# Substitutions in a minibinder against an archaeal DUF5615 family PIN-like protein

Target sequence: MTVKFFLDENIPNSSVKALRDMGYEVEHARTAGFKGSSDDEIAKYAKEQKAILVSRDLDFGNILWYPEGSHHGVLIIRLPYDYTADQITKKLKEFVEKIEVENLVGHITILELGRYRMREI

Starting binder, 66 residues: SFEERRLRELRRALPVFERLVAEGQLPQASLDENRAAIAAGSPGEPSRELRDAFLFAWLEMDPNRF

Folding the sequences together gives this model.
């Protein structure tokens, strides 16, 4: 369990406990002092912490603006917007349980309903 | 310049933009903006549409997707 996560403000707080219960180091933007921070500040911090940045914002996965070296890894949650916090946390927990989380390092990963897509940066 | 990499990526994605627009999976405006950026030699400040379209075209290009 060597992978660290940094959760953007748009990821439910309940996901922090869910991932910590699985043995991961986890920070959330709100409690790490990044409430209201720009996307660039968030990305820079997550990279410095060698954390997988978890967010619902597709911009973090866009290599046109975040070239090679911008991220340690990115996991984007692309679930229906009307999913509740509990539903989002459940899907994230299930995904992390199923995959080899070290594979998130160096990749842009998009978690969707019923599938995920992943590409090296 | 740093913009050369961005243009290279937009050019590489252009055939996939064309295919995905033809299939109704990307908006025509995103293809038009990609073409305009290539013609101008600069992506400028890409619209939300171009940014999202590029991400999905880029994922579609990956030979390792499943």
């Amino acid at each position: 369990m060597t992978v660290k996560f940094f959760l953007d403000e748009n990821i439910p707080n309940s996901s922090v406990k869910a991932l910590r219960d699985m043995g991961y180091e986890v920070e959330h933007a709100r409690t790490a002092g990044f409430k209201g921070s720009s996307d660039d500040e968030i990305a820079k911090y997550a990279k410095e912490q060698k954390a997988i940045l978890v967010s619902r914002d597709l911009d973090f996965g866009n290599i046109l603006w975040y070239p090679e070296g911008s991220h340690h890894g990115v996991l984007i949650i692309r679930l229906p917007y009307d999913y509740t916090a509990d539903q989002i946390t459940k899907k994230l927990k299930e995904f992390v349980e199923k995959i080899e989380v070290e594979n998130l390092v160096g990749h842009i990963t998009i978690l969707e309903l019923g599938r995920y897509r992943m590409r090296e940066i | 310049s740093f913009e050369e990499r961005r243009l290279r990526e937009l050019r590489r994605a252009l055939p996939v933009f064309e295919r995905l627009v033809a299939e109704g999976q990307l908006p025509q405006a995103s293809l038009d903006e990609n073409r305009a950026a290539i013609a101008a030699g600069s992506p400028g400040e890409p619209s939300r549409e171009l940014r999202d379209a590029f991400l999905f075209a880029w994922l579609e290009m990956d030979p390792n997707r499943f």

The site on this PIN-like protein includes a helical stretch bearing L58, D59 and G61, a loop presenting hydrophobic I63, L64 and W65, and an arginine-rich strand from R115 to R119. The starting binder meets it with its first and third helices and its C-terminal tail.

All structures and outcomes here are a model's predictions, plausible but untested by experiment. Each candidate is made from and compared with the current lead, the best design so far, and its substitutions carry forward only if it takes the lead.

## M61G

With M61G, does the modelled binder become less sticky toward the target?

Prediction: Yes, less sticky. Binder M61 only grazes target R119, and glycine keeps no steady contact. So small a loss explains little, but glycine may loosen the third helix, where this residue sits.

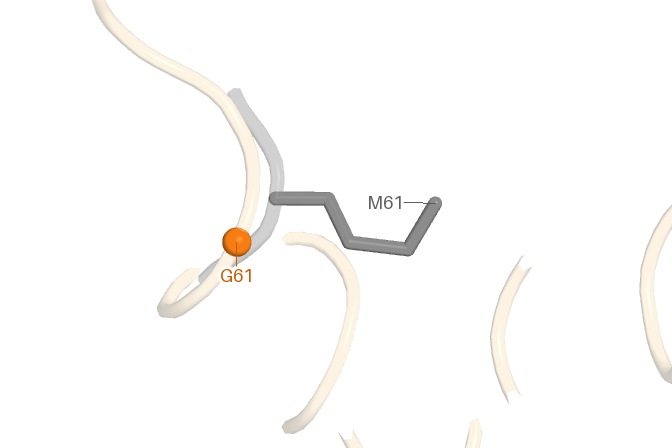
M61G with the old binder laid onto the new pose, old side chain gray and new orange; target residues, blue in close-ups, are too distant to draw here. In every panel, a dashed line is a polar contact in that particular model; the text goes by what most predictions agree on, which may be fewer bonds.

## L55M

How would you characterise the impact of L55M on the bound state?

Prediction: The bound state is stabilised, and this candidate becomes the current lead. On the third helix, binder L55 rests against target L58. Methionine keeps that contact and reaches target G61 and N62, probably because its longer, flexible chain follows the surface better. Binder P46 and L50 also settle against target L64.

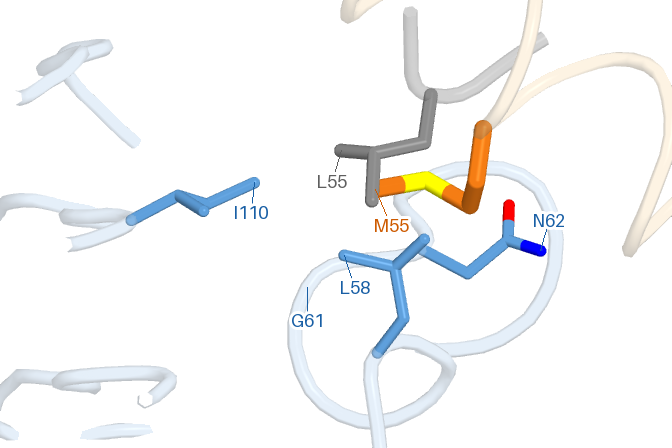
L55M with target L58, G61, N62 and I110.

## E9W

Does E9W compromise recognition of the target?

Prediction: Yes, severely. In the first helix, binder E9 lies against target I63 and forms a salt bridge with target R119. With tryptophan, the model finds no reliable placement for the binder. A bulky neutral ring cannot replace the charge pair and may crowd the site.

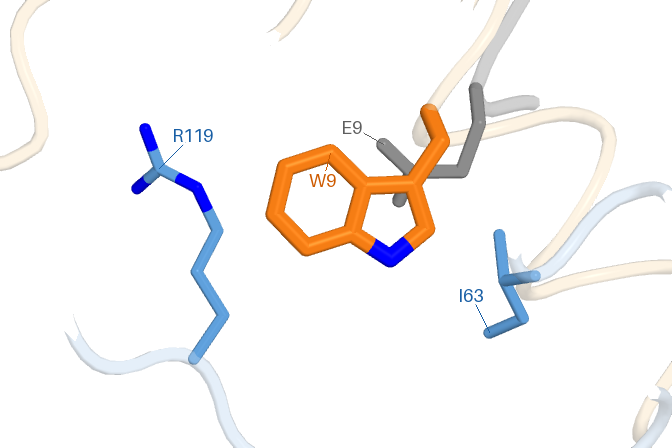
E9W with target I63 and R119.

## R5D and R65N

Hypothetically, would R5D with R65N make predicted binding worse or better?

Prediction: Far worse. Binder R5 contacts target I63 and I121 and hydrogen-bonds to the backbone of target E120, while binder R65, in the tail, leans on target R115. The candidate has no dependable bound arrangement. Aspartate lacks arginine's reach and may be repelled by target E68, though either substitution could contribute.

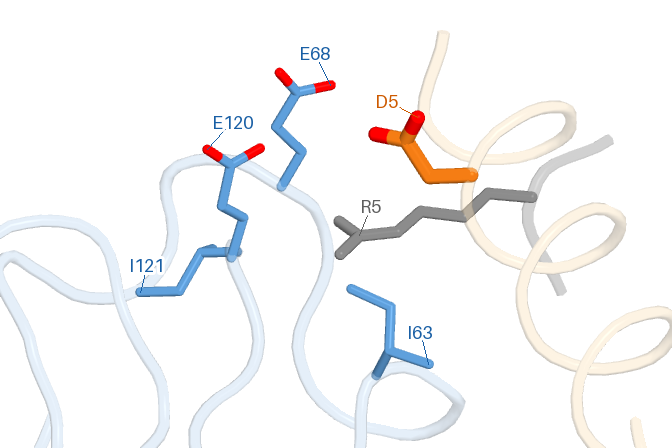
R5D with target I63, E68, E120 and I121.

## R51V and R65F

What would you expect R51V with R65F to do to binding strength, if anything?

Prediction: Probably weaken it. On the third helix, binder V51 retains the backbone hydrogen bond to target N62 and the contact with target W65, but loses the salt bridge to target D59. Binder F65 touches target R115 as arginine does. Binder P46 and L50 also leave target L64, so looser packing may contribute.

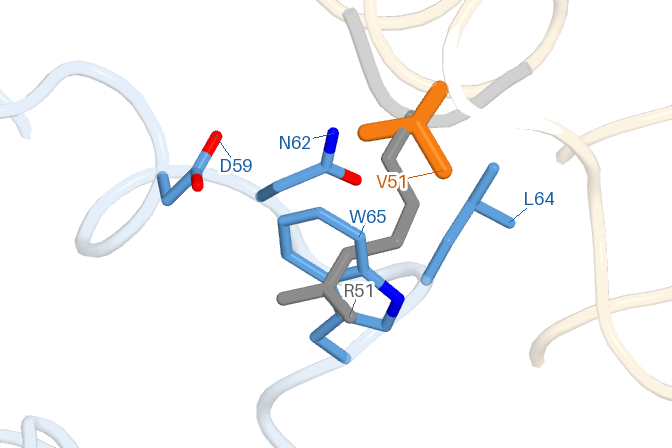
R51V with target D59, N62, L64 and W65.

## E45Q and R51Q

Is the binder expected to become less sticky with E45Q and R51Q?

Prediction: Yes, much less sticky. Binder loop residue 45 loses its contact with target W65. Binder Q51 still meets target N62 and W65, but cannot form arginine's salt bridge with target D59. These changes do not clearly explain so large a drop, and neither substitution is isolated.

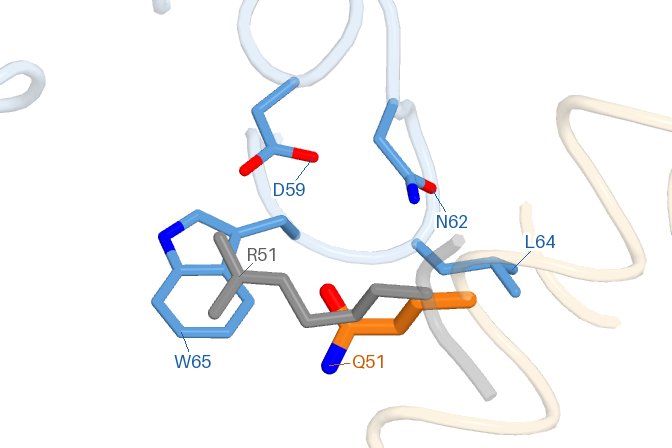
R51Q with target D59, N62, L64 and W65.

## R48E and P63V

What impact do R48E and P63V have on the bound state?

Prediction: The bound state is destabilised. Binder R48, on the third helix, pairs with target D59, whereas glutamate carries the same charge as that partner and makes no lasting contact. In the tail, both proline and valine merely brush the target strand, so the charge reversal is the likelier cause.

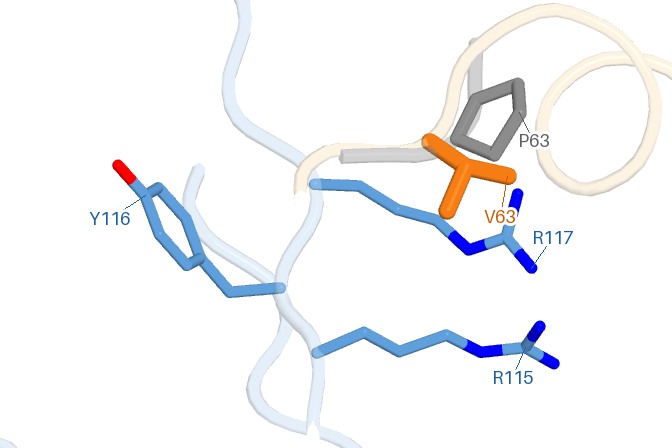
P63V with target R115, Y116 and R117.

## F66Q

Does F66Q compromise recognition of the target?

Prediction: No, recognition is essentially unaffected, and the current lead stays. The binder's terminal F66 lies against target F95, K98, L111, R115 and Y116, while glutamine only skims the surface. Binder N64 gains contact with target R115, but the contacts do not explain why losing the ring costs so little.

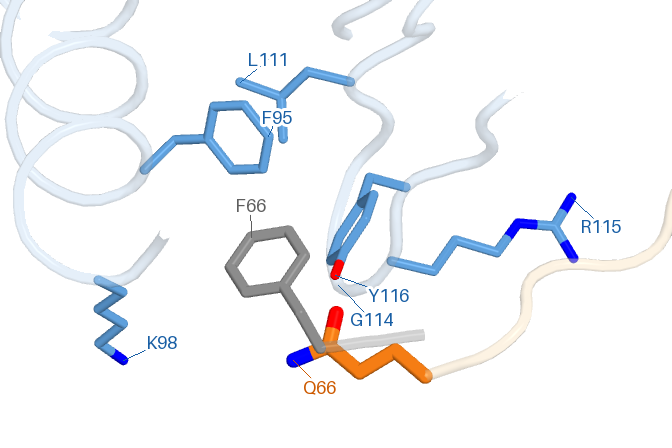
F66Q with target F95, K98, L111, G114, R115 and Y116.

## P63G

Would P63G make the modelled binder worse at binding or better?

Prediction: Neither appreciably better nor worse, so proline stays. Binder P63 is only in glancing contact with target R115 and R117, as glycine is with target Y116 and R117. This tail side chain appears to contribute little.

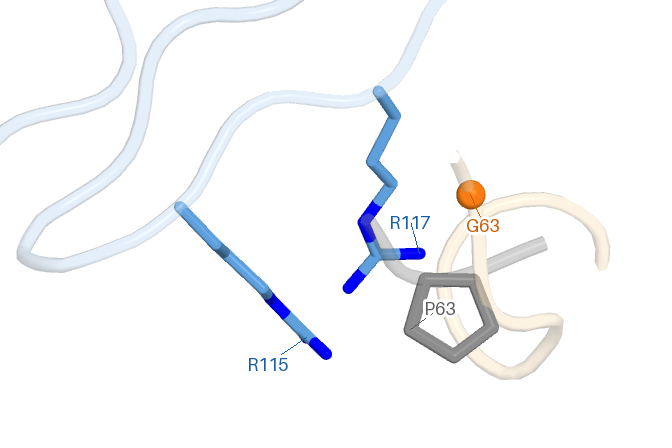
P63G with target R115 and R117.

## R6V and E60D

What would you expect R6V with E60D to do to binding strength?

Prediction: Probably weaken it. From the first helix, binder R6 touches target L64 and hydrogen-bonds to its backbone. Valine keeps the touch but has no side-chain donor, and the bridge between binder R51 and target D59 also disappears. Binder residue 60 hardly reaches target R117 in either form, which points tentatively to R6V.

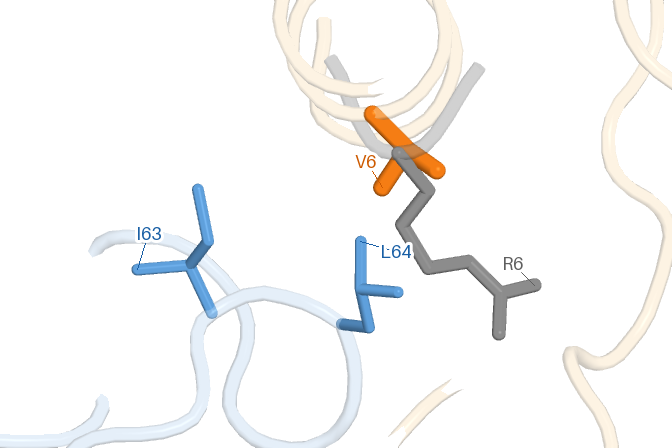
R6V with target I63 and L64.

## R5E and L50I

With R5E and L50I, does the modelled binder become less sticky?

Prediction: Yes, far less sticky. In the current lead, binder R5 engages target I63, E120 and I121, and binder L50 sits against target L64. The candidate cannot be placed with confidence. Both acidic replacements of R5 share this result, suggesting that negative charge is unwelcome there, although each comes with another substitution.

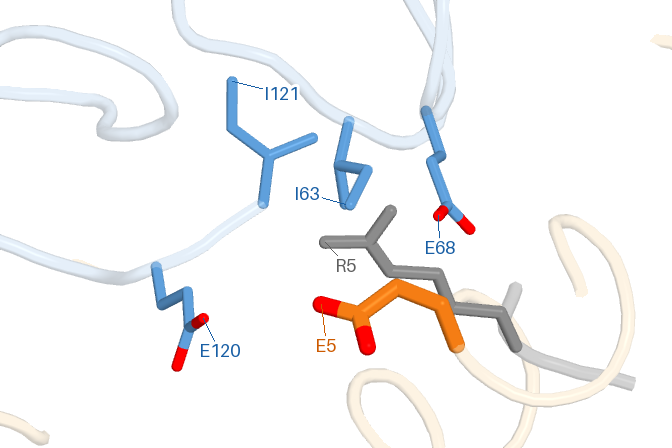
R5E with target I63, E68, E120 and I121.

## D62S and N64I

How would you characterise the effect of D62S and N64I on the bound state?

Prediction: The bound state is stabilised, and both substitutions join L55M in the current lead. In the binder's tail, D62 scarcely meets target R117, whereas S62 rests against it and makes a backbone hydrogen bond to it. Binder I64 trades asparagine's backbone hydrogen bond with target Y116 for packing against target R115 and R117. Isoleucine plausibly suits the hydrocarbon stems of those arginines, but the credit belongs to the pair.

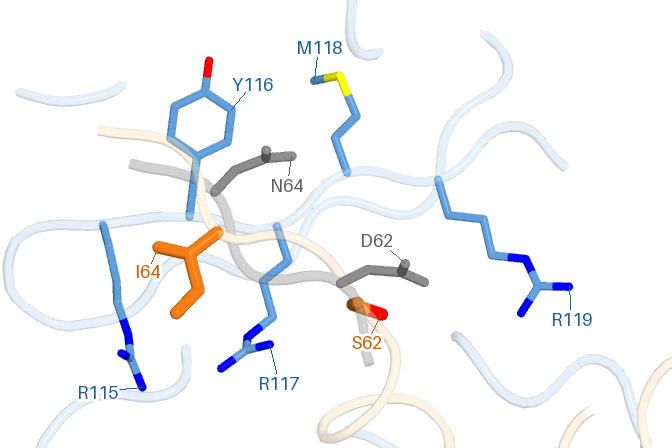
N64I and D62S with target R115, Y116, R117, M118 and R119.

## R51Y and W58Q

Do R51Y and W58Q compromise recognition of the target?

Prediction: No, recognition improves, and this candidate becomes the current lead. Binder Y51 gives up the salt bridge to target D59, keeps the contacts with target N62 and W65, and adds target L64. The bridge is therefore dispensable in this setting.

Further along the third helix, binder W58 lies against target I110 and R119. Glutamine instead touches target I63 and R119 and hydrogen-bonds to the backbone of target G61 and I63. Binder P63 also gains a backbone pairing with target M118. An amide may suit the exposed backbone, and a ring the hydrophobic loop, but their contributions cannot be separated.

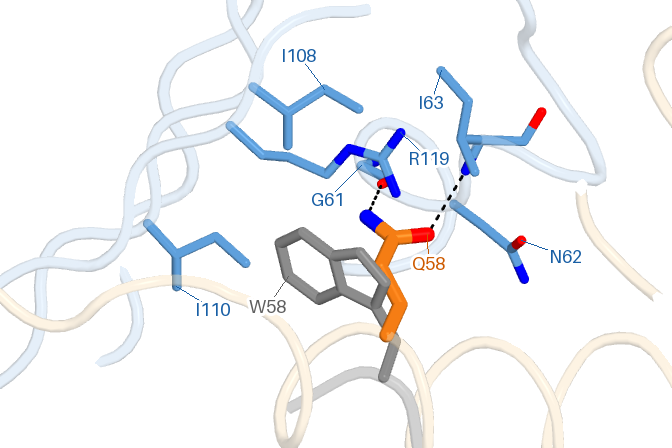
W58Q with target G61, N62, I63, I108, I110 and R119.

## Q58N and E60Q

Hypothetically, would Q58N with E60Q make computed binding worse or better?

Prediction: Far worse, with no trustworthy bound arrangement. Asparagine is one carbon shorter than binder Q58 and may fail to reach the backbone of target G61 and I63. Binder E60 only grazes target R117, but removing its charge near that basic strand could also matter.

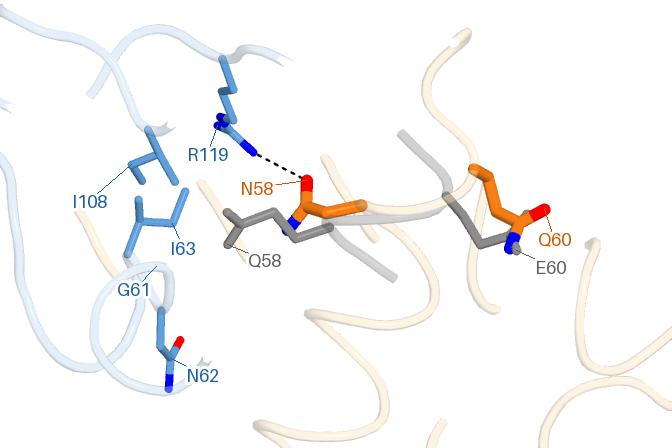
Q58N and E60Q with target G61, N62, I63, I108 and R119.

## L59E

What would you expect L59E to do to binding strength, if anything?

Prediction: Probably weaken it greatly. On the third helix, binder L59 lies along target R117 and makes a backbone hydrogen bond to it. Glutamate keeps the bond and gains a salt bridge to target R78, but loses the packing, and binder M55 parts from target L58. The new charge pair apparently cannot repay the lost nonpolar contact.

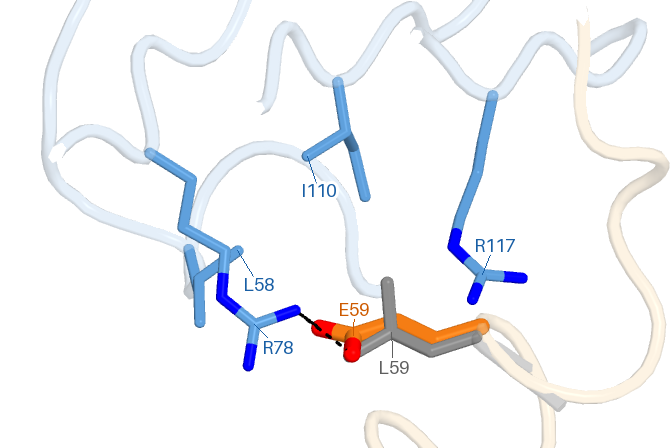
L59E with target L58, R78, I110 and R117.

## L50F and F54M

Is the binder expected to become less sticky with L50F and F54M?

Prediction: Yes, less sticky. Within the third helix, F50 presses on target L64, which leucine now only brushes. However, binder F54 spans target I63 and L64, while methionine reaches only L64, and binder Q58 loses contact with target R119. Covering both loop residues may matter more than extra bulk against one.

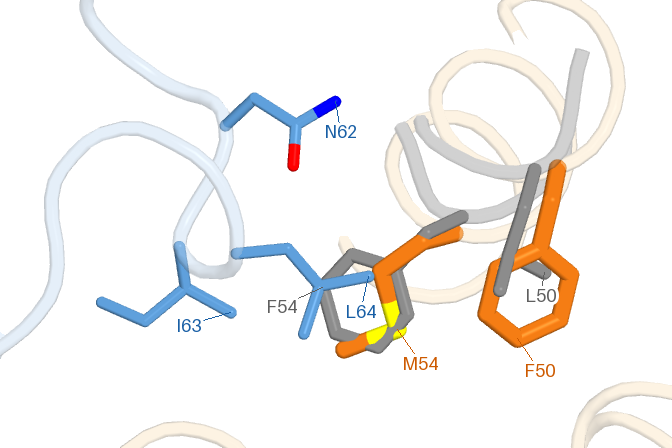
F54M and L50F with target N62, I63 and L64.

## R65D and F66D

How do R65D and F66D affect the bound state?

Prediction: The bound state is strongly destabilised. Binder D65 preserves arginine's backbone pairing and contact with target Y116, but D66 loses the ring's packing against target R115, and binder P63 no longer pairs with target M118. Since F66Q is tolerated in an earlier lead, the added negative charge may be what unsettles the tail, despite the basic target residues nearby.

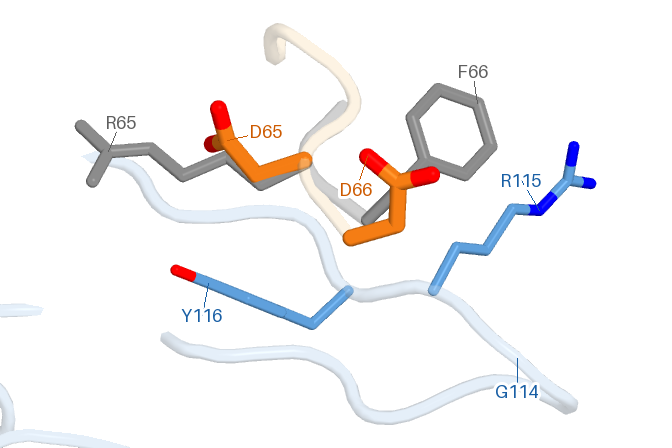
R65D and F66D with target G114, R115 and Y116.

## M55S and P63R

Do M55S and P63R compromise recognition of the target?

Prediction: Yes, badly. Binder M55 covers target L58, G61 and N62, a patch that small, polar serine hardly reaches. Binder R63 keeps proline's backbone pairing with target M118. Lost packing is the likely cause, though adding arginine near a positive strand may also hurt.

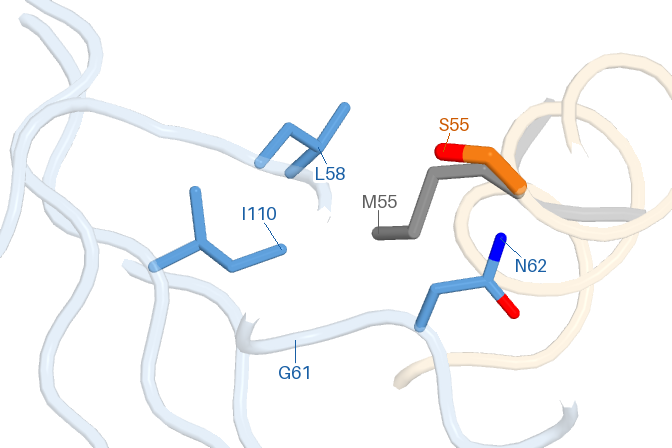
M55S with target L58, G61, N62 and I110.

## E60Y and R65Q

Would E60Y with R65Q make predicted binding worse or better?

Prediction: Far worse. Binder residue 60 still only skims target R117, and binder Q65 retains arginine's backbone hydrogen bond and packing with target Y116. The contacts do not explain this result.

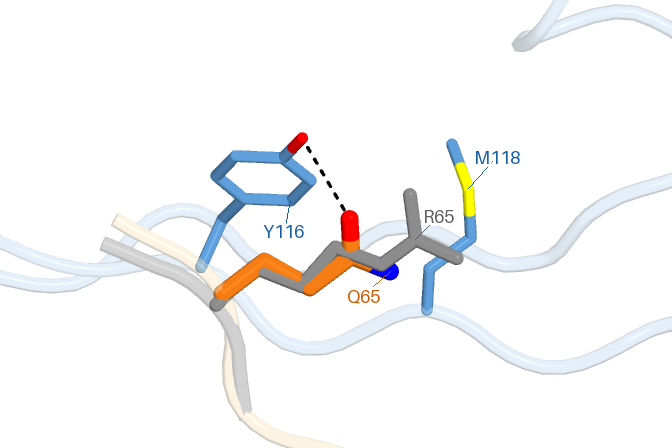
R65Q with target Y116 and M118.

## The final design

The best design overall carries L55M, D62S, N64I, R51Y and W58Q. It is predicted to bind far better than the starting binder, with a confidently modelled interface.

Final sequence: SFEERRLRELRRALPVFERLVAEGQLPQASLDENRAAIAAGSPGEPSRELYDAFMFAQLEMSPIRF

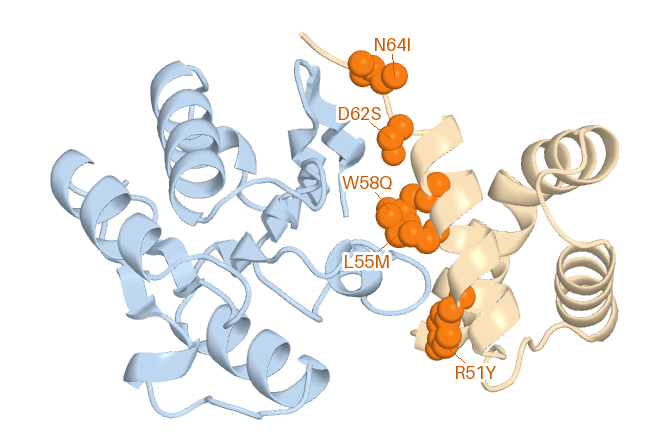
The whole final complex, target pale blue and binder pale orange, with side chains that differ from the start as orange spheres.

## What this target wants from a binder

The predictions favor a third helix that combines nonpolar packing with hydrogen bonds to the target's backbone. Binder M55 covers target L58, G61 and N62, binder F54 spans target I63 and L64, and binder L59 lies along target R117. Binder Y51 and Q58 are favored as a pair, placing a ring against target L64 and W65 and an amide within reach of the backbone of target G61 and I63.

Around this core, they favor keeping binder R5 by target E68, binder R6 at the backbone of target L64, binder E9 by target R119, and binder R48 by target D59. In the tail, they favor small S62 together with hydrophobic I64 against the target's strand arginines, while binder residues 63 and 65 pair with that strand through their backbones.

The clearest things to avoid, each modelled alone, are glycine at binder position 61, tryptophan at 9 and glutamate at 59, even though the last makes a salt bridge. Paired substitutions argue less directly against acids at 5, 48, 65 and 66, shorter side chains at 6, 55 and 58, and methionine at 54. Every candidate that replaces binder E60 or R65 is also predicted to bind worse, so the results favor keeping both, although neither is tested alone.